# Reading an antibody interface on the MPN domain of CT0611

A protein surface that mixes charged, polar and greasy groups poses an awkward chemical problem. A binder must cover the hydrocarbon, replace the water it strips from polar atoms, and approach one charge without being repelled by its neighbour. The target here, the MPN domain of the UPF0758 protein CT0611 from Chlorobaculum tepidum, presents such a surface to an antibody Fv. All structures and outcomes described here come from computation, and none has been measured.

Target sequence: KVKGARDVFEYMKGRIPDETKEHLFVLFLSTKNQILRHETITIGTLTASLIHPREIFKAAIRESAHSIILVHNHPSGDVQPSNADKQVTSILKKAGDLLQIELLDHVIVGNNDWFSFRDHALL

Starting design: VH: QVQLVQSGAEVKKPGASVKVSCKASGYTFDNYAMHWVRQAPGQGLEWMGRINLSDGTAKYAPRLQDRVTMTRDTSTSTVYMELSSLRSEDTAVYYCARSGSHSPLAYWGQGTTVTVSS VL: DVVMTQSPLSLPVTLGQPASISCKSSQSFLEGYFYDYVHWFQQRPGQSPRRLIYKVSNRTSGVPDRFSGSGSGTDFTLKISRVEAEDVGVYYCMQTARPPYTFGQGTRLEIK

The two are predicted to dock like this:
């Protein structure tokens, strides 16, 4: 059960296969904010052109997800979002609103800190 | 060190508009949102809305939605709140407040007094 | 809209004694991702508000440990273990779980 960005950060500990590479994940959530499963979306430098909302929300529908959370790491440990991170968030926010599968947050994880788009009111 | 410095006091007549500025320093401007909160004399705090400084989109309190506009100028690190069709009940101190790393409203401006004389 | 109702609205306290302020929400946050998006602010006379507690129980940097927050669901509490003269002011709870964001009506703490 996920109760905020700290829980997302804690969930991802030990679940990033190669921390020297940037990974983007999506978490599929139930109506009770339980993680149904997570899925790796990309590995490597994130760009908006690599994001396919159709495939993400197809998976969300198959999982019967009520909502989703995006998570990714920056190999540098710096949790500040890039422009690509902001673009991806905006695209998936819009798609989720149309499909009524809410993007609850986007959490960038580092070694001992995180950046929550929701906490910064960027969502 | 984060600083939020607001424009000076304003006196307006009913029906006019007011535009309050909030200049930010000491942080990466567009990684945060700016909230506006007002406080009428002797009254509590009222959230007016917030603007996403990354993309300029805003969410407003429904009671003010038809009269409030929030904008930002990234080149000067300044956020603006404009309230139109002023009424005497809009007399208040207007605060800007920025989100923190893990929470909202961590940093507050000094406040701008707007007086609407009837 | 979520209504945040504070009690008491006026709180006279003897120096060195504890104080407790209640904040009740009109909607339960228990089952949400934003269950702990309730915060506390202090406004000293003549000053801008300052955040004391965020997300129910986390103290803002520089806030003395005599301030603590707790609660869940609809019931949230700010406690001051030993009131000092500098604690005089008005205290507000605020929810940011559901737009529009809303404050409680405020609790005026005074030294008697």
């Amino acid at each position: 059960k996920v109760k905020g960005a700290r829980d997302v950060f804690e969930y991802m500990k030990g679940r990033i296969p190669d921390e020297t590479k940037e990974h983007l994940f999506v978490l599929f959530l139930s109506t009770k904010n339980q993680i149904l499963r997570h899925e790796t979306i990309t590995i490597g430098t994130l760009t908006a052109s690599l994001i396919h909302p159709r495939e993400i929300f197809k998976a969300a529908i198959r999982e019967s997800a009520h909502s989703i959370i995006l998570v990714h790491n920056h190999p540098s440990g710096d949790v500040q979002p890039s422009n690509a991170d902001k673009q991806v968030t905006s695209i998936l926010k819009k798609a989720g609103d149309l499909l009524q599968i809410e993007l609850l947050d986007h959490v960038i994880v580092g070694n001992n800190d995180w950046f929550s788009f929701r906490d910064h009111a960027l969502l | 060190q984060v600083q939020l410095v607001q424009s000076g006091a304003e006196v307006k007549k009913p029906g006019a508009s007011v535009k309050v500025s909030c200049k930010a320093s000491g942080y990466t401007f567009d990684n945060y949102a700016m909230h506006w909160v007002r406080q009428a004399p002797g009254q509590g705090l009222e959230w007016m809305g917030r603007i996403n400084l990354s993309d300029g989109t805003a969410k407003y309190a429904p009671r003010l939605q038809d009269r409030v506009t929030m904008t930002r100028d990234t080149s000067t690190s300044t956020v603006y709140m404009e309230l139109s069709s002023l009424r005497s009940e809009d007399t208040a101190v207007y605060y800007c407040a920025r989100s923190g790393s893990h929470s909202p409203l961590a940093y507050w401006g000094q406040g701008t007094t707007v007086t609407v004389s009837s | 809209d979520v209504v945040m109702t504070q009690s008491p609205l006026s709180l006279p306290v003897t120096l060195g004694q504890p104080a407790s302020i209640s904040c009740k929400s009109s909607q339960s946050f228990l089952e949400g991702y934003f269950y702990d998006y309730v915060h506390w602010f202090q406004q000293r006379p003549g000053q801008s508000p300052r955040r004391l507690i965020y997300k129910v129980s986390n103290r803002t940097s520089g806030v003395p440990d005599r301030f603590s927050g707790s609660g869940s669901g609809t019931d949230f509490t700010l406690k001051i273990s030993r009131v000092e003269a500098e604690d005089v002011g008005v205290y507000y709870c605020m929810q940011t779980a559901r737009p529009p964001y809303t404050f409680g009506q405020g609790t005026r703490l005074e030294i008697k």

Numbering runs sequentially along each chain and follows no antibody scheme. Binder residues are marked heavy or light, and all others belong to the target. Each round edits the working design, the best so far, and is compared with it.

## Light CDR1 and the target's N-terminal segment

Round 1 changes light phenylalanine 34 to serine, and predicted binding is reduced. The ring rests against Leu104 and Arg118, whereas serine offers only a hydrogen bond to Arg118. Nearby, light Glu31 loses its salt bridge to Lys1 as the loop finds new backbone contacts. These polar gains apparently do not repay the losses, and the edit is dropped.

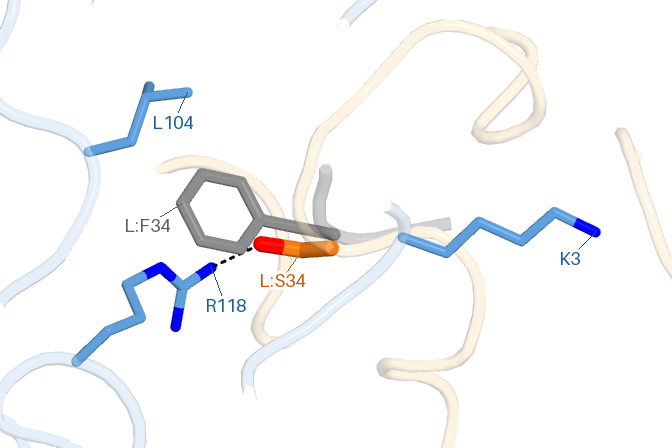
Light phenylalanine 34 to serine, with the old side chain gray, the new one orange, and target Lys3, Leu104 and Arg118 blue. Here and below, any dashes link polar atoms that lie close in one sampled model; the description keeps to bonds found in a majority of the models.

In round 2, light phenylalanine 34 to glycine ranks slightly lower and is set aside. The ring's packing disappears again, but glycine forms a backbone-to-backbone hydrogen bond with Lys3. Its flexibility may allow this partial compensation, which would account for a smaller penalty than serine's.

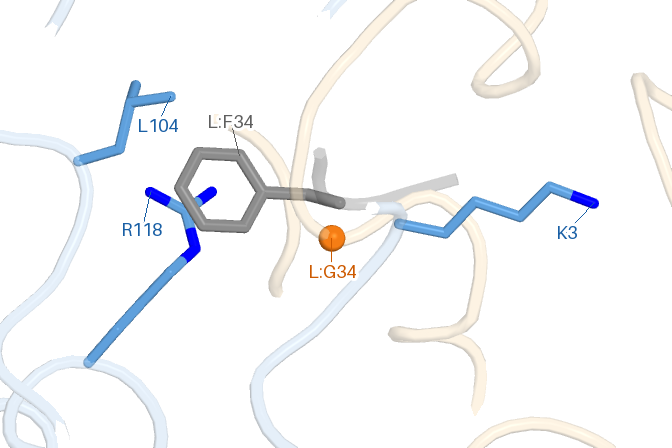
Light phenylalanine 34 to glycine, beside target Lys3, Leu104 and Arg118.

## Heavy CDR2 and the target's C-terminal tail

Round 3, heavy asparagine 52 to aspartate, leaves predicted binding essentially unchanged. Both side chains lie against Leu122, but aspartate lacks the amide's hydrogen donor, and the bond to that residue's backbone goes. Elsewhere, Lys86 trades a salt bridge with heavy Asp30 for a hydrogen bond with heavy Ser54. Gains and losses seem to balance, and asparagine stays.

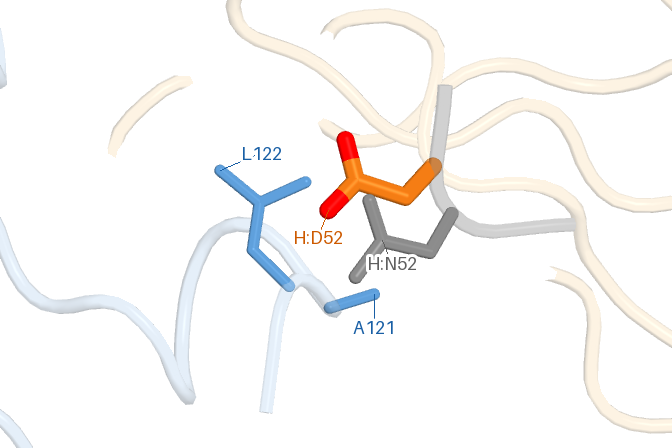
Heavy asparagine 52 to aspartate, with target Ala121 and Leu122.

## The light loops around Leu104 and Arg118

With light tyrosine 33 to asparagine, round 4 ranks lower. Tyrosine nestles among Val2, Gly4, Ile69, Leu104 and Asp105, and hydrogen-bonds to Asp105 and the Ala5 backbone. A ring with a polar tip suits this mixed patch. The shorter asparagine ends up at His66 and Glu102 instead, suggesting that an anchor has been lost. Tyrosine is retained.

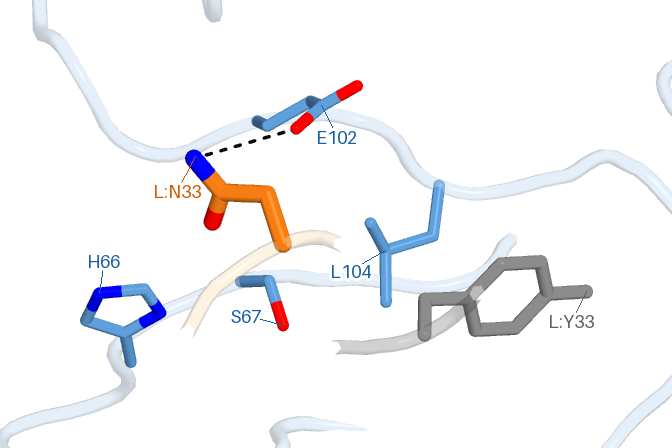
Light tyrosine 33 to asparagine, with the old binder laid onto the new pose near target His66, Ser67, Glu102 and Leu104.

Round 5 combines light phenylalanine 34 to glycine, light tyrosine 37 to aspartate and light threonine 96 to alanine. Predicted binding is slightly improved, and all three enter the working design. Light Gly34 again bonds to the Lys3 backbone. Light Asp37 exchanges tyrosine's hydrogen bond to Asp119 for a salt bridge with Arg118, although it sits near the like charge of Asp119. Light Ala96 grazes Arg118, where threonine had no lasting contact. Since glycine alone ranks slightly lower, its companions probably help, but their shares cannot be separated.

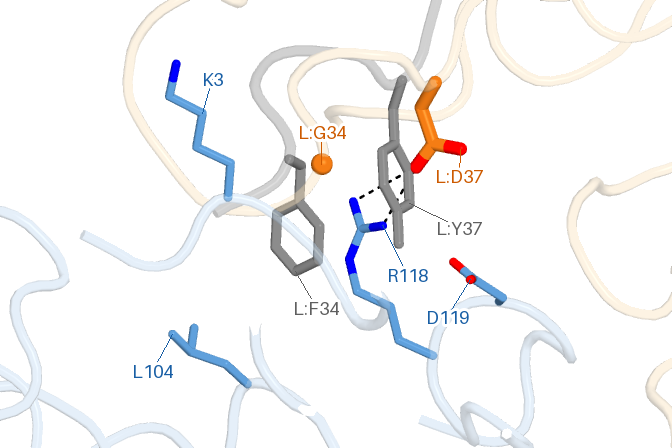
Light phenylalanine 34 to glycine and light tyrosine 37 to aspartate, with target Lys3, Leu104, Arg118 and Asp119.

Light proline 99 to leucine, in round 6, ranks about the same. Neither residue holds a contact with the target from this CDR3 position, which fits the neutral result. Proline remains.

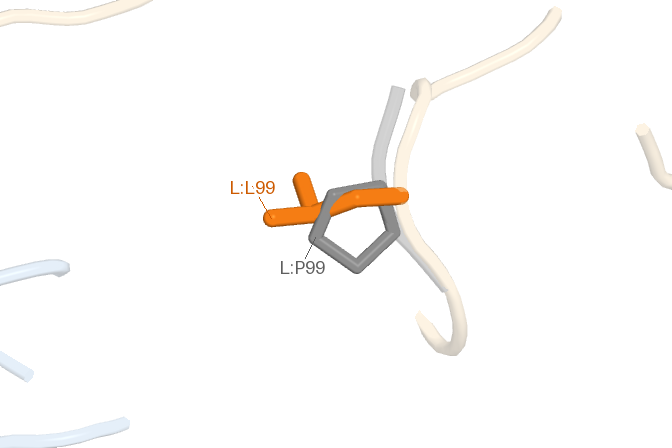
Light proline 99 to leucine, with no target residue near enough to draw.

Round 7 makes light glycine 34 to phenylalanine, light aspartate 37 to tyrosine and light alanine 97 to valine, and predicted binding is reduced. The restored rings meet Arg118 and Asp119 respectively, at the cost of the Lys3 backbone bond and the Arg118 salt bridge. Light residue 97 also loses its backbone hydrogen bond to Arg118. A thinner polar network is a plausible cause, though no single edit can be blamed. None is kept.

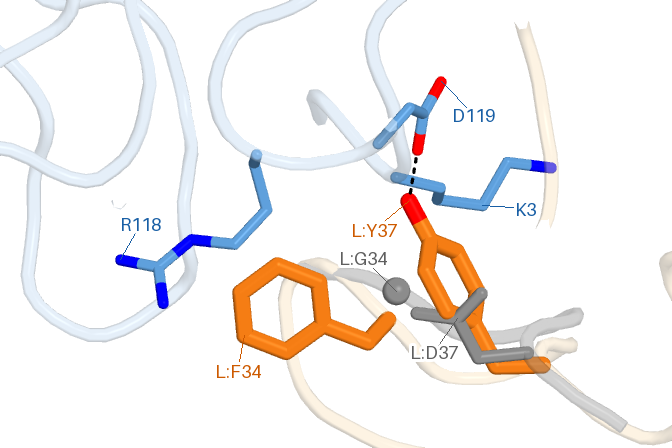
Light glycine 34 to phenylalanine and light aspartate 37 to tyrosine, with target Lys3, Arg118 and Asp119.

## The heavy loops and the rim of the interface

Round 8 pairs heavy alanine 58 to threonine with heavy alanine 106 to glycine. The variant ranks slightly higher and becomes the working design. Neither position steadily touches the target before or after. Heavy Tyr32 and heavy His102 gain hydrogen bonds while others, to His120 and Leu123, vanish, so the contacts give no clear explanation.

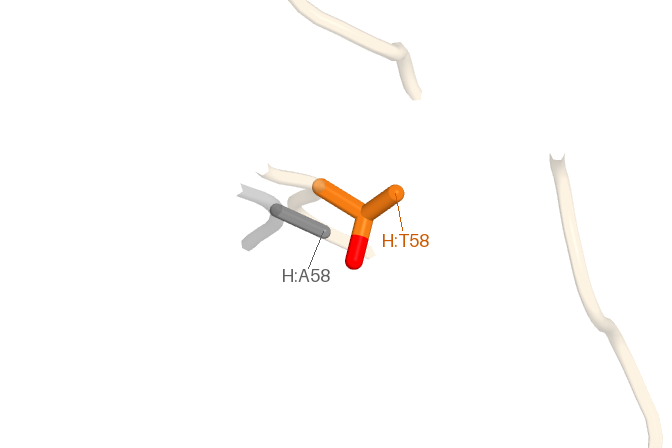
Heavy alanine 58 to threonine, with no target residue within drawing range.

In round 9, heavy asparagine 31 to tryptophan and heavy glycine 100 to asparagine greatly reduce predicted binding. Heavy Asn31 fits against Pro81 and hydrogen-bonds to Lys86. Tryptophan leans on Gln80 and bonds to the Pro81 backbone, but gives up Lys86. Heavy residue 100 goes from brushing His120 to bonding with it through the backbone. Added bulk at either site could be responsible, and both edits are discarded.

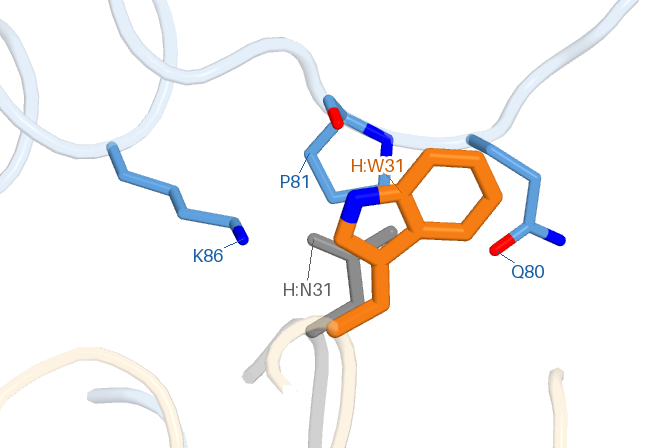
Heavy asparagine 31 to tryptophan, with target Gln80, Pro81 and Lys86.

Round 10 changes light glutamate 31 to isoleucine, with predicted binding about unchanged. In the working design the glutamate only skims Lys1, and isoleucine finds no regular partner. Charge seems to matter little at this edge, and the edit is not adopted.

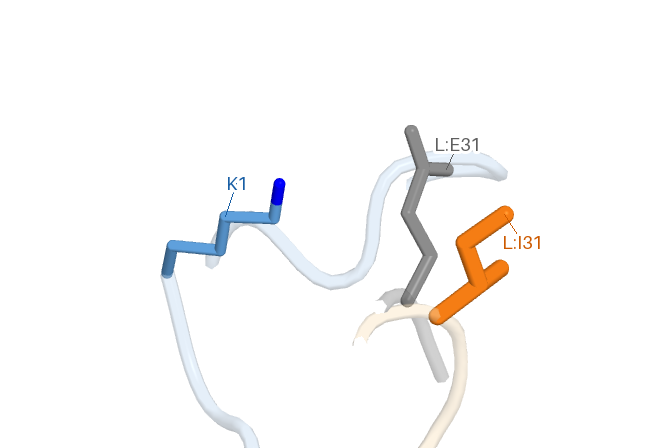
Light glutamate 31 to isoleucine, near target Lys1.

Heavy asparagine 52 to glycine and heavy histidine 102 to leucine make up round 11, which ranks far lower and is rejected. Beforehand, heavy Asn52 holds Leu122, while heavy His102 lies against Trp114 and hydrogen-bonds to its backbone and to Asp113. Neither replacement can form side-chain hydrogen bonds. The variant cannot be placed reliably on the target, however, so its contacts and the cause remain uncertain.

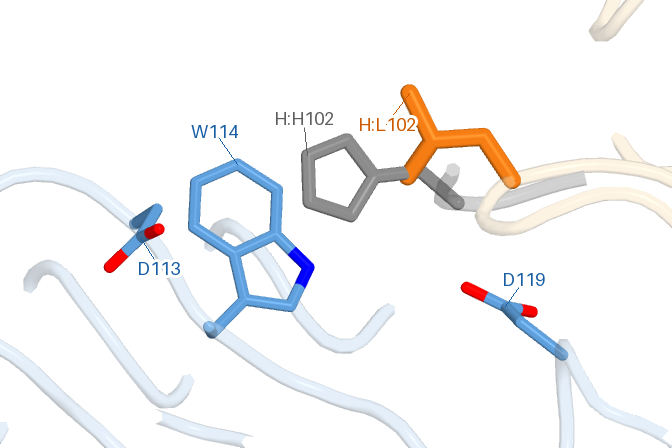
Heavy histidine 102 to leucine, with target Asp113, Trp114 and Asp119.

Round 12 joins heavy asparagine 31 to valine with heavy tyrosine 32 to glycine, and predicted binding is sharply reduced. Valine touches Phe115 in place of Pro81 and Lys86. Glycine loses tyrosine's hydrogen bond to Gln80 and its packing against Phe115 and His120, leaving faint contact with His120 and Leu122. The salt bridge from heavy Asp30 to Lys86 also breaks. The loop appears to lose both polar grip and surface coverage, and neither edit is kept.

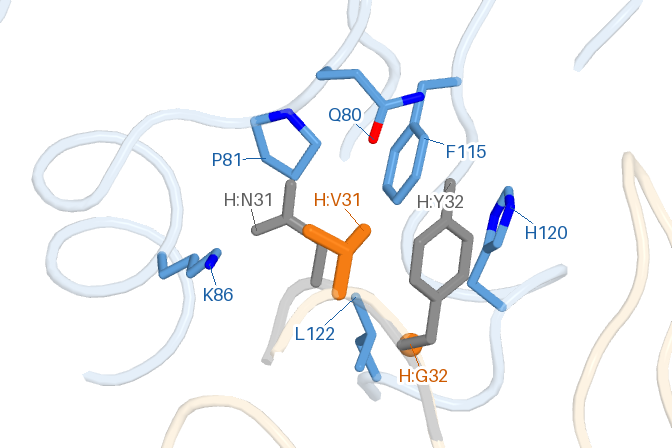
Heavy asparagine 31 to valine and heavy tyrosine 32 to glycine, with target Gln80, Pro81, Lys86, Phe115, His120 and Leu122.

In round 13, heavy proline 104 to threonine improves predicted binding and is carried forward. Both residues merely brush Asp119, so direct contact does not explain the gain. Elsewhere, the backbone of heavy Asp30 gains a bond to Lys86, and heavy His102 loses its bond to the Trp114 backbone. Removing proline's constraint may let heavy CDR3 settle more comfortably.

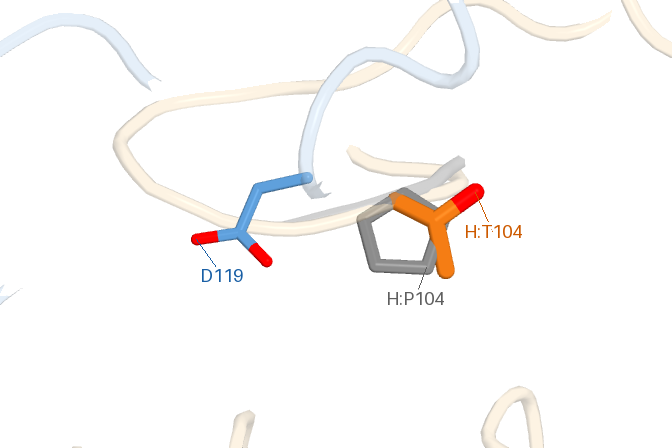
Heavy proline 104 to threonine, beside target Asp119.

Round 14 tries heavy serine 99 to tyrosine with heavy histidine 102 to phenylalanine, and the pair ranks far lower. Serine sits snugly against His120 and hydrogen-bonds to it, while the larger tyrosine makes only glancing contact with Asp119, His120 and Ala121. Phenylalanine preserves packing against Trp114 but cannot bond to Asp113. Either lost polar interaction might matter, and the working design stands.

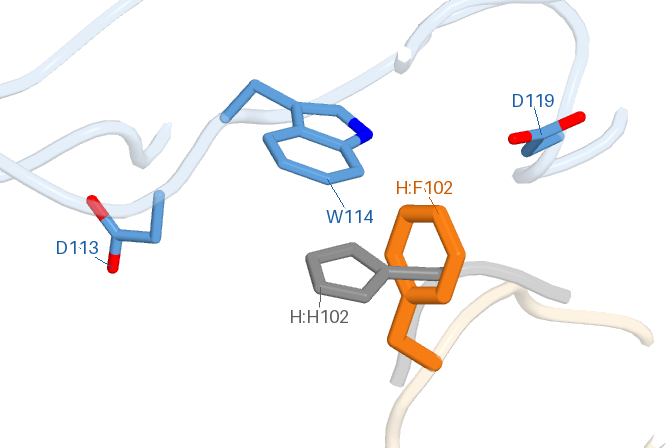
Heavy histidine 102 to phenylalanine, with target Asp113, Trp114 and Asp119.

Round 15 changes heavy asparagine 31 to arginine alone, and predicted binding is greatly reduced. Asparagine's hydrogen bonds to Gln80, Lys86 and the Pro81 backbone give way to simple packing against Gln80. The binder shifts, and heavy Asp30 loses Lys86. A long cation probably fits poorly beside that lysine, so asparagine stays. A need for a compact polar group would also fit rounds 9 and 12.

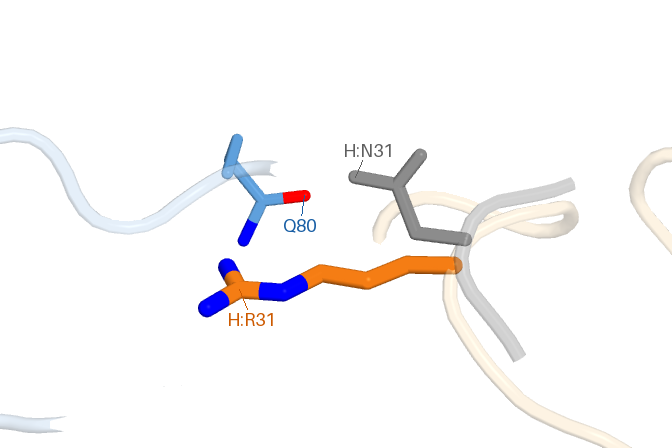
Heavy asparagine 31 to arginine near target Gln80, with the old binder laid onto the new pose.

## Heavy CDR2 and light CDR3 along the target's C-terminal end

Heavy arginine 50 to isoleucine, in round 16, leaves the ranking about level and is not taken up. Arginine hydrogen-bonds to the Ala121 backbone, whereas isoleucine scarcely reaches that residue. Heavy Asn52 also releases Leu122, and light Asp37 loses its salt bridge. The contacts do not explain why these losses cost so little.

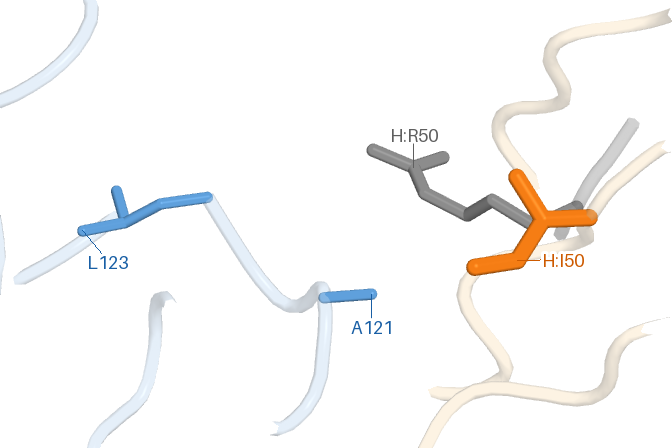
Heavy arginine 50 to isoleucine, with target Ala121 and Leu123.

Round 17 makes light alanine 97 to valine, which slightly improves predicted binding and is kept. Either side chain has only marginal contact with Arg118, so the benefit may be indirect. The same edit is part of the lower-ranked round 7, on a different background, a reminder that a group's result need not apply to each member.

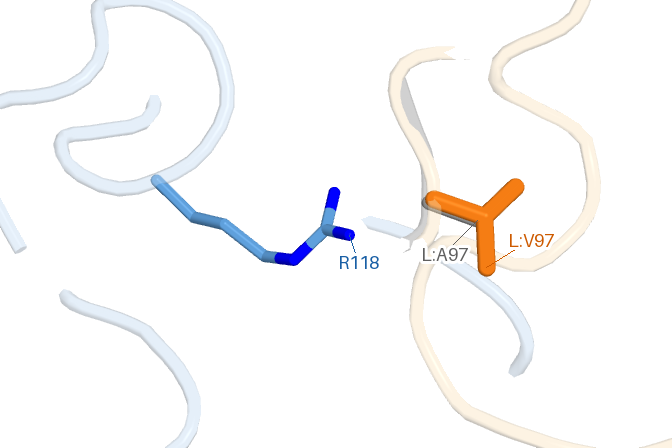
Light alanine 97 to valine, beside target Arg118.

## The interface as a whole

The working design after round 17 is the best of the series and ranks far higher than the start. Its heavy chain carries alanine 58 to threonine, proline 104 to threonine and alanine 106 to glycine. Its light chain carries phenylalanine 34 to glycine, tyrosine 37 to aspartate, threonine 96 to alanine and alanine 97 to valine. The interface is predicted with confidence.

Final design: VH: QVQLVQSGAEVKKPGASVKVSCKASGYTFDNYAMHWVRQAPGQGLEWMGRINLSDGTTKYAPRLQDRVTMTRDTSTSTVYMELSSLRSEDTAVYYCARSGSHSTLGYWGQGTTVTVSS VL: DVVMTQSPLSLPVTLGQPASISCKSSQSFLEGYGYDDVHWFQQRPGQSPRRLIYKVSNRTSGVPDRFSGSGSGTDFTLKISRVEAEDVGVYYCMQAVRPPYTFGQGTRLEIK

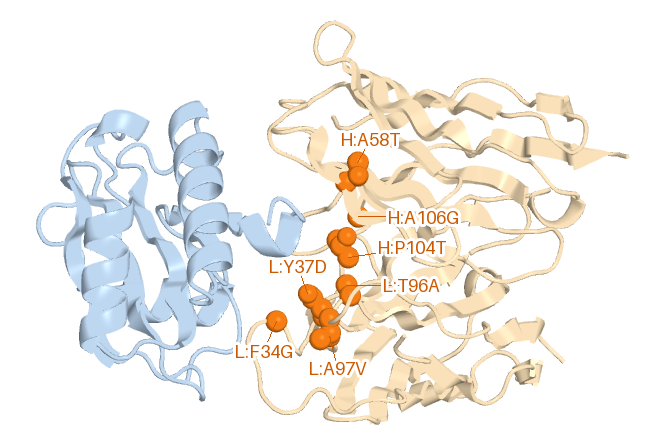
The whole final complex, with the target pale blue, the binder pale orange and side chains that differ from the start as orange spheres.

The predictions most clearly favor a compact amide at heavy 31, bonding to Gln80, Pro81 and Lys86, and a hydroxyl-bearing ring at light 33, covering the patch around Ile69, Leu104 and Asp105. An acid at heavy 30 complements Lys86 in the model. On the weaker evidence of paired edits, the predictions also favor tyrosine at heavy 32, a small hydroxyl at heavy 99 for His120, and a polar ring at heavy 102 for Asp113 and Trp114.

Glycine at light 34 is favored in company with light Asp37, which faces Arg118, and light Ala96. Threonine at heavy 104 and, slightly, valine at light 97 help despite minimal contact, while heavy 50, heavy 52, light 31 and light 99 tolerate the single edits tried. The predictions argue against removing the ring at light 34 in isolation, shrinking light Tyr33, or replacing the close polar contacts of heavy CDR1 and CDR3 with bulky or greasy side chains, and against an arginine at heavy 31 beside Lys86.